Engineer: A tyrosine on one of the target's helices stands out, with both antibody chains reaching it. The target is an AraC/XylS-type helix-turn-helix domain protein from Enterobacteriaceae: MSPLRYQKWLRLNEVRRTMLNEHYDVTTAAYAVGYESLSHFRREYLRMFGESPKRDITRLRKSVGQL

The starting antibody Fv is: VH: EVQLVESGGGLVQPGGSLRLSCAASGFTSKYDQDHWVRQAPGKGLEWVARIVARYGYTRYADSVKGRFTISADTSKNTAYLQMNSLRAEDTAVYYCSRYEIRGGPVYDVWGQGTLVTVSS VL: DIQMTQSPSSLSASVGDRVTITCRASQDIEDALAWYQQKPGKAPKLLIYSADNLASGVPSRFSGSRSGTDFTLTISSLQPEDFATYYCQQYYEMPLTFGQGTKVEIK

Predicted complex (target, then binder):
Amino acid sequence: MSPLRYQKWLRLNEVRRTMLNEHYDVTTAAYAVGYESLSHFRREYLRMFGESPKRDITRLRKSVGQL
Amino acid sequence: EVQLVESGGGLVQPGGSLRLSCAASGFTSKYDQDHWVRQAPGKGLEWVARIVARYGYTRYADSVKGRFTISADTSKNTAYLQMNSLRAEDTAVYYCSRYEIRGGPVYDVWGQGTLVTVSS
Amino acid sequence: DIQMTQSPSSLSASVGDRVTITCRASQDIEDALAWYQQKPGKAPKLLIYSADNLASGVPSRFSGSRSGTDFTLTISSLQPEDFATYYCQQYYEMPLTFGQGTKVEIK
């Protein structure tokens, strides 16, 4: 794994964590890790995880069984 | 209670420098974005700069790029705006702000503003 | 950069009136739009985020809506404390940009 791809993976997982655990909305979570454009963030998120941020978080919240 | 307090404004000659501070109190360590927004007398709002303190990511408006530097000292929960090569058009009230975005409705926190006047 | 065009630049209204302010984005910004209220000598205060969500502590007479790149702030029944200047702001991409403001004055 390249250092650059690993760095992107870390940033995008931090977005997931803050949305799941700290209830950040998608926009704020993306900006918190240094994104400057939501369209760029959305494309990278989809490329990395195969789902849009909103669908991914909705699915993950159901998997944890906490509502 | 949460609070932001700006300081460091004043009167300065063109070409001079000032350093603004934004001291935060009552916040949790989850606040990781500090913004500066300015307002010239009688004019609208202009975004100036942002820092993600945890990671050190910065971004500037084109009007200040190369002249202003935003920084943060997380041990003091304080953000700074170093303003160099000041021009008359930099005259404004400077606000710092943070957003609270944890579960439920969003709200923002702004300081009271600090006036910077650039004049001969 | 994304330009935000706000209209009108000012309006006069009476207590109890329904007031509508519009903001148009120069490109698609999805729902990444905030509305702020500012009174003379005070910092701005967030009213609406994500186009139509009320911020904490904001009265329900304020509402926001979106149609494409057109965004609307509505005050259903204007109150004395609502005479202020209102700004829209896009946060879809940096640099963050504001509309030029709408001053709401007493008639």

Analyst: That is Tyr31. Target residues carry no prefix, H: and L: mark the binder's heavy and light chains, and numbering is sequential along each chain. Every structure and outcome here is computed, and none is an assay result. Each trial is compared with the incumbent, the best design so far.

Engineer: H:Tyr55 in CDR-H2 rests against Val33. Should H:Tyr55Ser bind worse than the starting design?

Analyst: Yes, it is predicted to bind worse, and the complex cannot be placed reliably. Serine is probably too small to cover the hydrophobic valine.

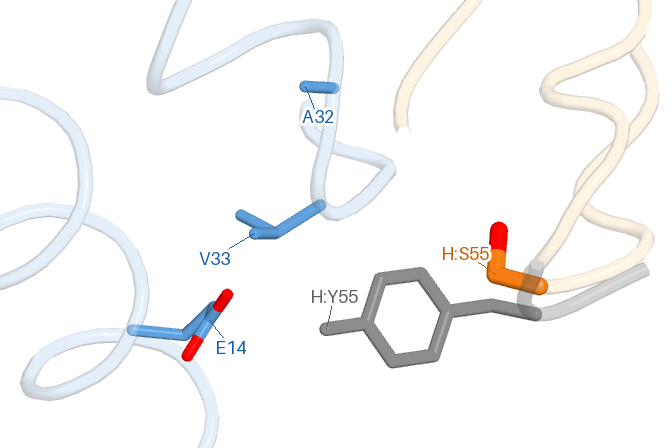
H:Tyr55Ser near Glu14, Ala32 and Val33, with the old side chain gray, the new one orange and target residues blue. The close-ups each come from a single predicted structure, whose polar contacts are dashed; the text counts only contacts that most of the models share.

Engineer: H:Arg50 in CDR-H2 lightly brushes Tyr31, Gly34, Tyr35 and Glu36. Characterise the effect of H:Arg50Met.

Analyst: Unfavourable: predicted binding suffers, and no dependable pose emerges. Methionine offers length but lacks arginine's charge and hydrogen-bond donors, which may matter here.

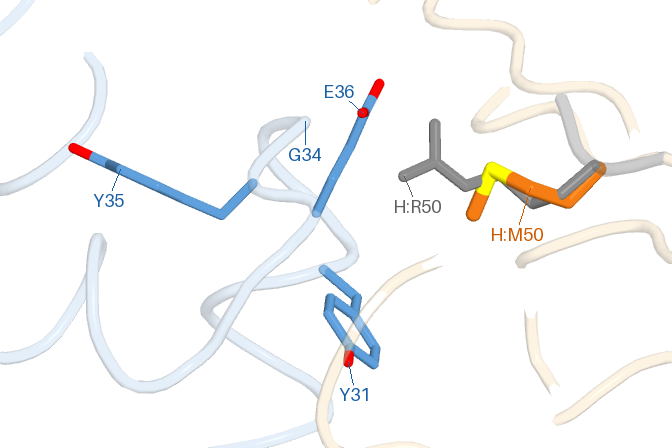
H:Arg50Met laid onto the earlier pose, beside Tyr31, Gly34, Tyr35 and Glu36.

Engineer: H:Thr58 in CDR-H2 just grazes Glu36. H:Thr58Asp: keep or toss?

Analyst: Either, as predicted binding is unaffected; the incumbent stays. Aspartate also only grazes Glu36, perhaps too remotely for repulsion to matter.

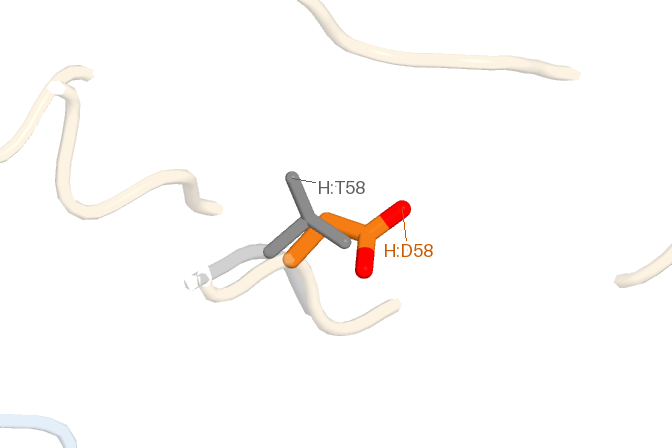
H:Thr58Asp, with no target residue close enough to draw.

Engineer: H:Arg102 in CDR-H3 lies against Tyr24. Is it true that H:Arg102Thr would leave binding unaffected?

Analyst: Yes, essentially unaffected in the prediction. Threonine hardly reaches Tyr24, so that packing seems dispensable.

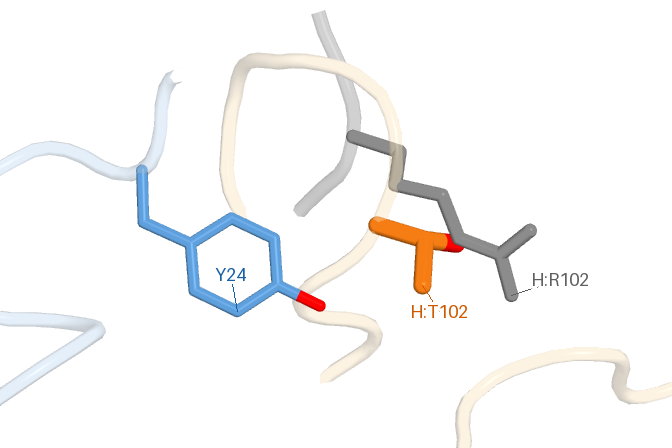
H:Arg102Thr beside Tyr24, with the old binder laid onto the new pose.

Engineer: H:Lys30 in CDR-H1 has a faint contact with Glu22. Should H:Lys30Gly bind worse than the incumbent?

Analyst: No, it is expected to bind about the same. Glycine skims Tyr24, and H:Asp32 gains a hydrogen bond to that tyrosine, possibly offsetting a small loss.

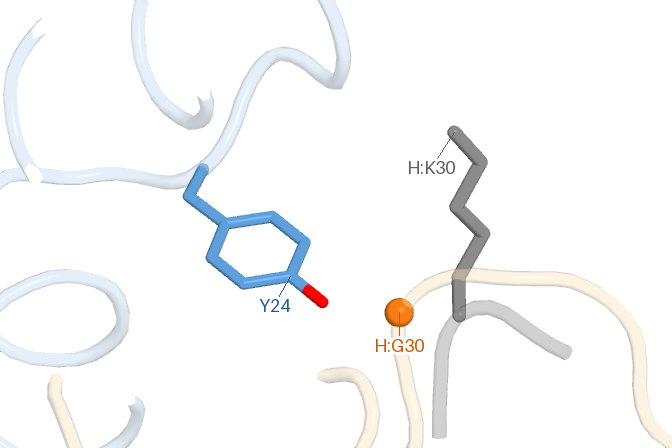
H:Lys30Gly near Tyr24, with the old binder laid onto the new pose.

Engineer: H:Ile101 in CDR-H3 leans on Asp25. What is the effect of H:Ile101Val?

Analyst: Neutral: predicted binding is unaltered. Valine leaves Asp25 and just reaches Thr28. A hydrocarbon against an acidic residue probably contributes little anyway.

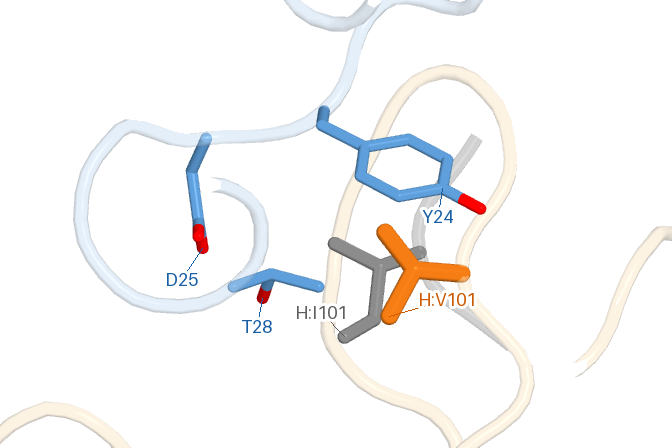
H:Ile101Val with Tyr24, Asp25 and Thr28.

Engineer: L:Glu30 in CDR-L1 forms a salt bridge with Arg42. Keep or toss L:Glu30Gln?

Analyst: Either; modelled binding holds level, so the incumbent stays. Glutamine retains only a glancing contact with Arg42. Water may compete well with this ion pair.

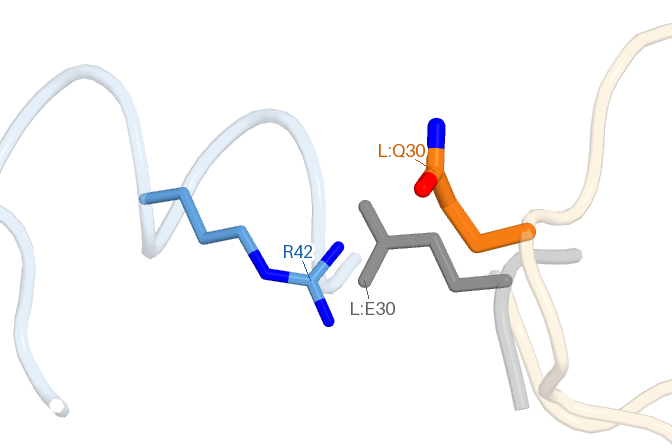
L:Glu30Gln beside Arg42.

Engineer: H:Arg59 in CDR-H2 lies against Glu36 and salt-bridges it. Would H:Arg59Gln leave binding unaffected?

Analyst: Yes, the prediction is essentially unchanged. Glutamine keeps the packing without the bridge, and H:Tyr57 gains a hydrogen bond to Arg11. The charge appears optional.

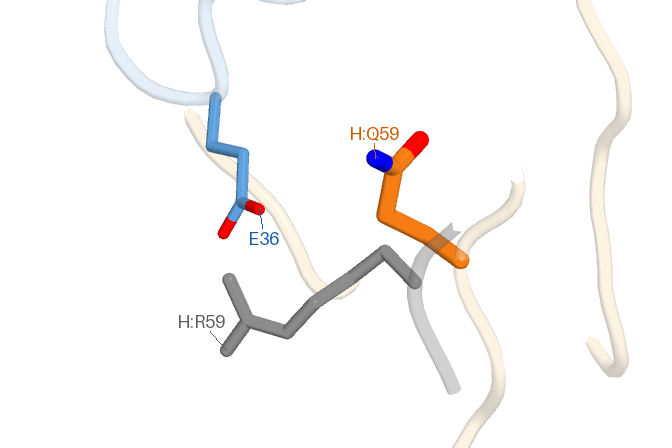
H:Arg59Gln beside Glu36.

Engineer: H:Val52 in CDR-H2 sits against Ala32. Should H:Val52Trp bind worse?

Analyst: Yes, worse by prediction, with no trustworthy placement of the complex. A snug contact with alanine likely leaves no room for an indole ring.

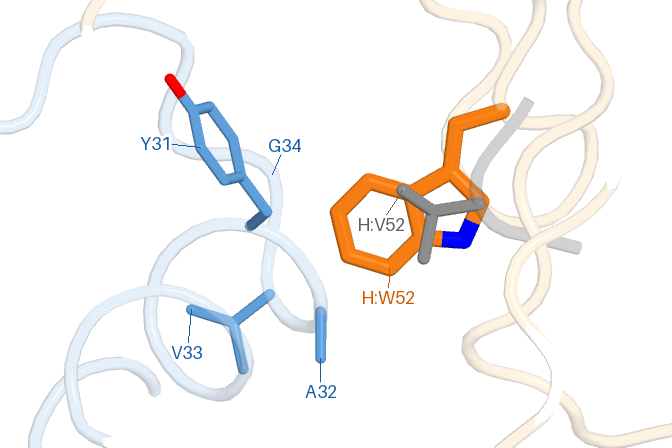
H:Val52Trp with Tyr31, Ala32, Val33 and Gly34.

Engineer: The binder's own H:Tyr31, in CDR-H1, makes no consistent target contact. Characterise H:Tyr31Lys.

Analyst: Favourable: predicted binding improves, and this becomes the incumbent. Lysine has no consistent contact either, but H:Tyr99 now meets Thr28, H:Arg102 meets Asp25, and the H:Gly103 backbone hydrogen-bonds to Asp25. The benefit may be indirect, through how CDR-H3 settles.

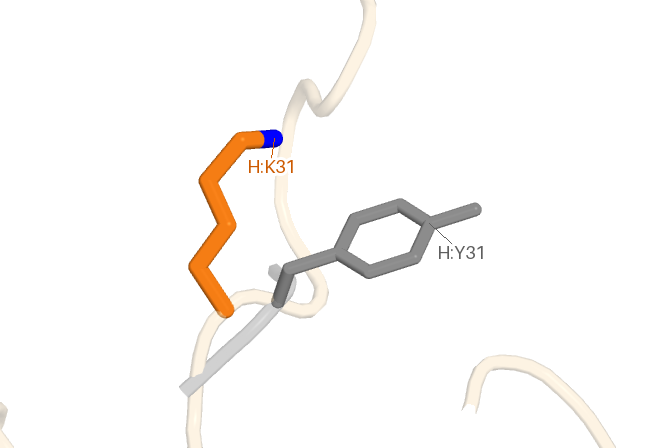
H:Tyr31Lys, with no target residue close enough to draw.

Engineer: H:Ser29 in CDR-H1 has no lasting target contact. L:Tyr92 in CDR-L3 makes a backbone hydrogen bond to Tyr31, pairs backbone to backbone with Leu38, and lies against Leu38 and Ser39. H:Ser29Asp/L:Tyr92Arg: keep or toss?

Analyst: Toss; predicted binding is far worse, and the pose becomes uncertain. An arginine near Arg42 could be repelled, but the two replacements cannot be judged separately.

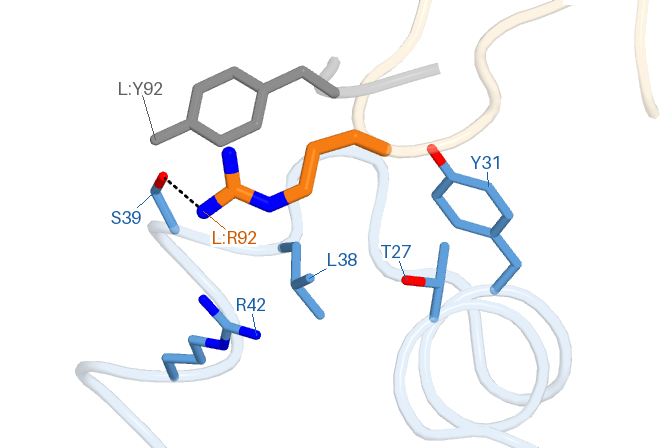
L:Tyr92Arg with Thr27, Tyr31, Leu38, Ser39 and Arg42.

Engineer: H:Thr58 still only grazes Glu36. Is it true that H:Thr58Ala would leave binding unaffected?

Analyst: No, predicted binding drops. Alanine grazes Glu36 too, but H:Arg102 and H:Gly103 lose Asp25, and H:Pro105 loses Tyr31. Since aspartate was tolerated in the starting design, a polar side chain may help support the loop; the local contacts do not explain the result.

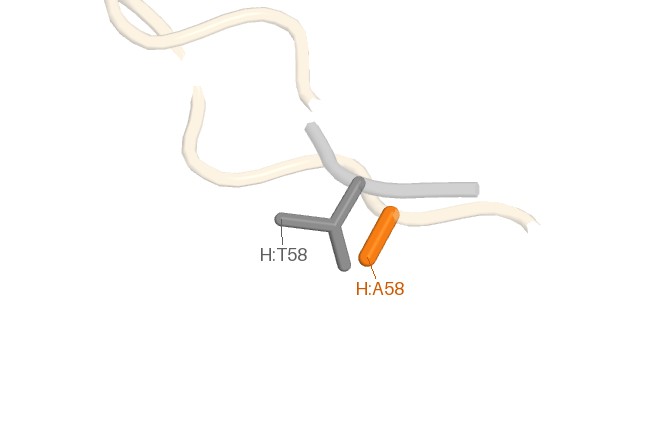
H:Thr58Ala, with no target residue close enough to draw.

Engineer: In the incumbent, H:Arg50 hydrogen-bonds to the Tyr35 backbone and salt-bridges Glu36. Should H:Arg50Lys bind worse?

Analyst: Yes, far worse in the prediction, which yields no reliable pose. Lysine preserves the charge, so charge alone seems insufficient. Together with the methionine result, this suggests a need for arginine's reach and flat, hydrogen-bonding guanidinium group.

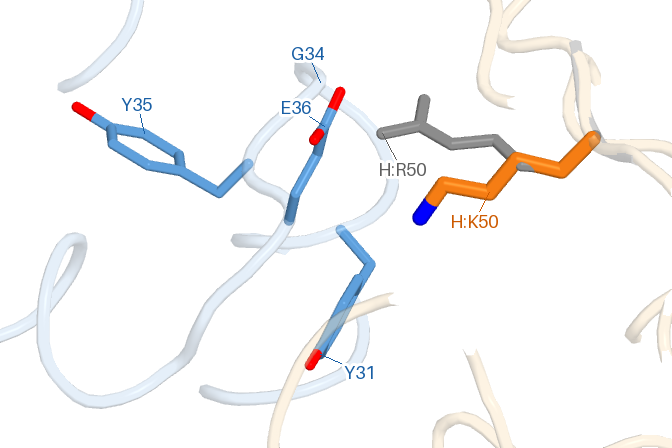
H:Arg50Lys laid onto the earlier pose, beside Tyr31, Gly34, Tyr35 and Glu36.

Engineer: L:Leu96 in CDR-L3 has no regular contact with the target. Characterise L:Leu96Trp.

Analyst: Favourable: modelled binding improves, making this the incumbent. Tryptophan reaches Tyr31, plausibly filling space beside its ring. H:Ile101 gains contact with Tyr24, while H:Arg102 and H:Gly103 release Asp25 and H:Pro105 leaves Tyr31, so those contacts are apparently not essential.

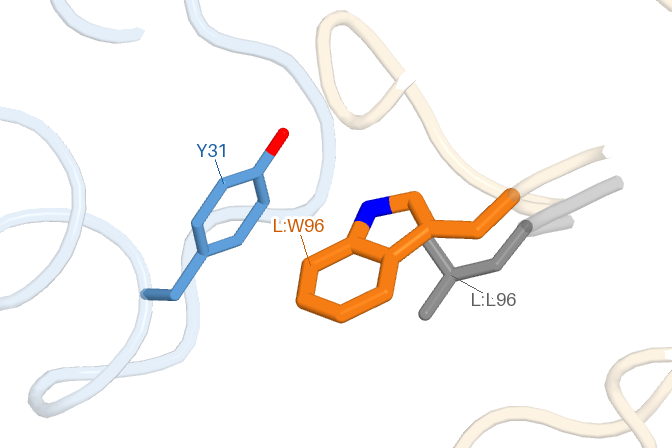
L:Leu96Trp beside Tyr31.

Engineer: L:Trp96 now rests against Tyr31. L:Trp96Met: keep or toss?

Analyst: Toss; predicted binding worsens. Methionine still contacts Tyr31. H:Lys31 gains a salt bridge with Glu14, H:Arg102 takes over Tyr24 from H:Ile101, and H:Gly103 pairs backbones with His23, yet these do not compensate. A broad aromatic face probably suits Tyr31 better than leucine or methionine does.

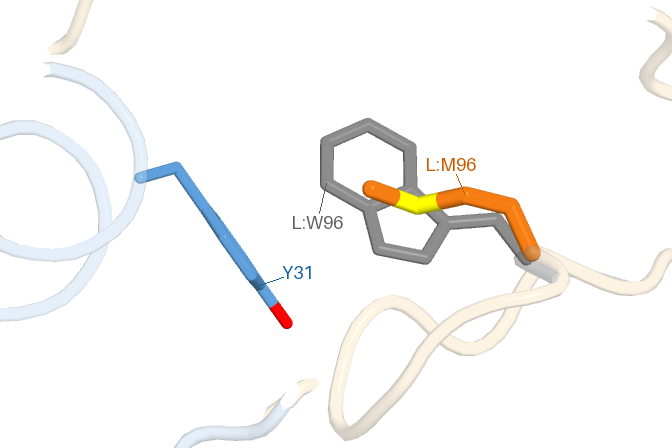
L:Trp96Met beside Tyr31.

Engineer: H:Ile101 now lies against Tyr24 and Thr28. L:Tyr92 retains its backbone bonds with Tyr31 and Leu38 and its packing against Leu38 and Ser39. Would H:Ile101Lys/L:Tyr92Glu leave binding unaffected?

Analyst: No, predicted binding rises, and both replacements are carried forward. L:Glu92 keeps those backbone bonds, adds a hydrogen bond to the Ser39 backbone and salt-bridges Arg42, which loses its bridge to L:Glu30. H:Lys101 only skims His23, Tyr24 and Asp25. Elsewhere, H:Arg54 swaps its bridge from Glu14 to Glu22, H:Tyr55 settles against Glu14 and Ala32, and H:Arg50 loses its bridge to Glu36. An acid near Arg42 would fit both this result and the poor showing of the L:Arg92 pair, but neither trial isolates that position.

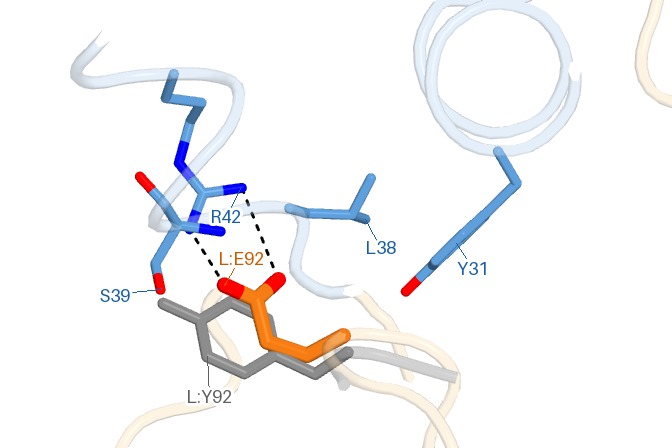
L:Tyr92Glu with Tyr31, Leu38, Ser39 and Arg42.

Engineer: H:Pro105 in CDR-H3 is in marginal contact with Asp25. Should H:Pro105Ala bind worse than the incumbent?

Analyst: Yes, it is predicted to bind worse. Alanine has no stable target contact. H:Gln33 meets Ala32, and H:Arg50 and H:Arg54 regain their bridges to Glu36 and Glu14, respectively. However, H:Tyr55 leaves Glu14, and H:Tyr57 loses its hydrogen bond to the Val33 backbone. Proline's rigidity may help hold the loop in shape.

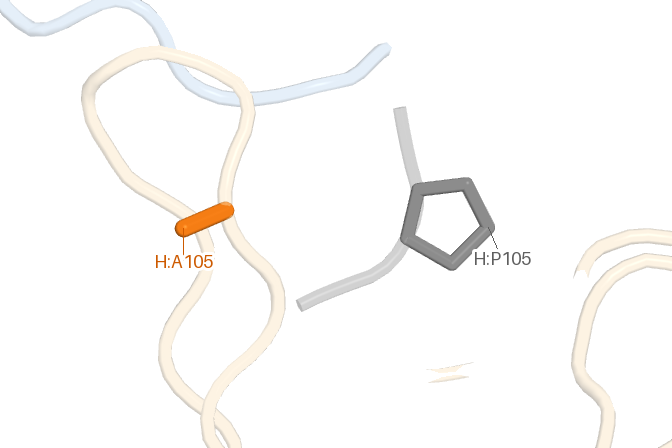
H:Pro105Ala, with the old binder laid onto the new pose and no target residue close enough to draw.

Engineer: Which design comes out best overall?

Analyst: The one carrying H:Tyr31Lys/H:Ile101Lys/L:Tyr92Glu/L:Leu96Trp. It is predicted to bind far better than the start, with a confidently modelled interface in which H:Lys31 now reaches Tyr24. Its sequence is: VH: EVQLVESGGGLVQPGGSLRLSCAASGFTSKKDQDHWVRQAPGKGLEWVARIVARYGYTRYADSVKGRFTISADTSKNTAYLQMNSLRAEDTAVYYCSRYEKRGGPVYDVWGQGTLVTVSS VL: DIQMTQSPSSLSASVGDRVTITCRASQDIEDALAWYQQKPGKAPKLLIYSADNLASGVPSRFSGSRSGTDFTLTISSLQPEDFATYYCQQYEEMPWTFGQGTKVEIK

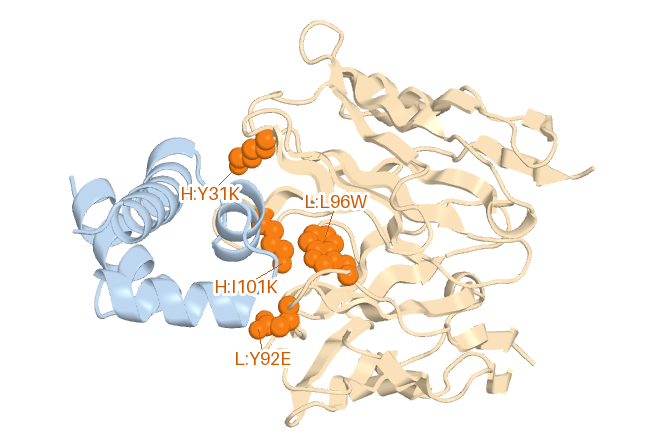
The whole final complex, with the target pale blue, the binder pale orange and side chains that differ from the start as orange spheres.

Engineer: What does this target want from a binder?

Analyst: The predictions favor enclosing Tyr31. The backbones of CDR-L3 positions 91 to 93 hydrogen-bond to it, L:Met94 lies against it, and tryptophan is the best partner tried at L:96. The same loop pairs backbones with Glu36 and Leu38. Glutamate at L:92 appears to suit Ser39 and Arg42, though it is tested only alongside H:Lys101.

In CDR-H2, they favor arginine at H:50, which finally bonds to the Tyr31 backbone, a compact hydrophobic residue at H:52 against Ala32, and tyrosine at H:55, with H:Tyr57 covering Val33 and Gly34. Lysine at H:31, a polar residue at H:58 and proline at H:105 seem to help indirectly.

They disfavor bulk at H:52, serine at H:55, even the conservative lysine at H:50 and, tentatively, positive charge at L:92. The starting salt bridges from H:Arg59 and L:Glu30 can each go with little predicted cost, so shape and backbone hydrogen bonding look more important than simply accumulating ion pairs.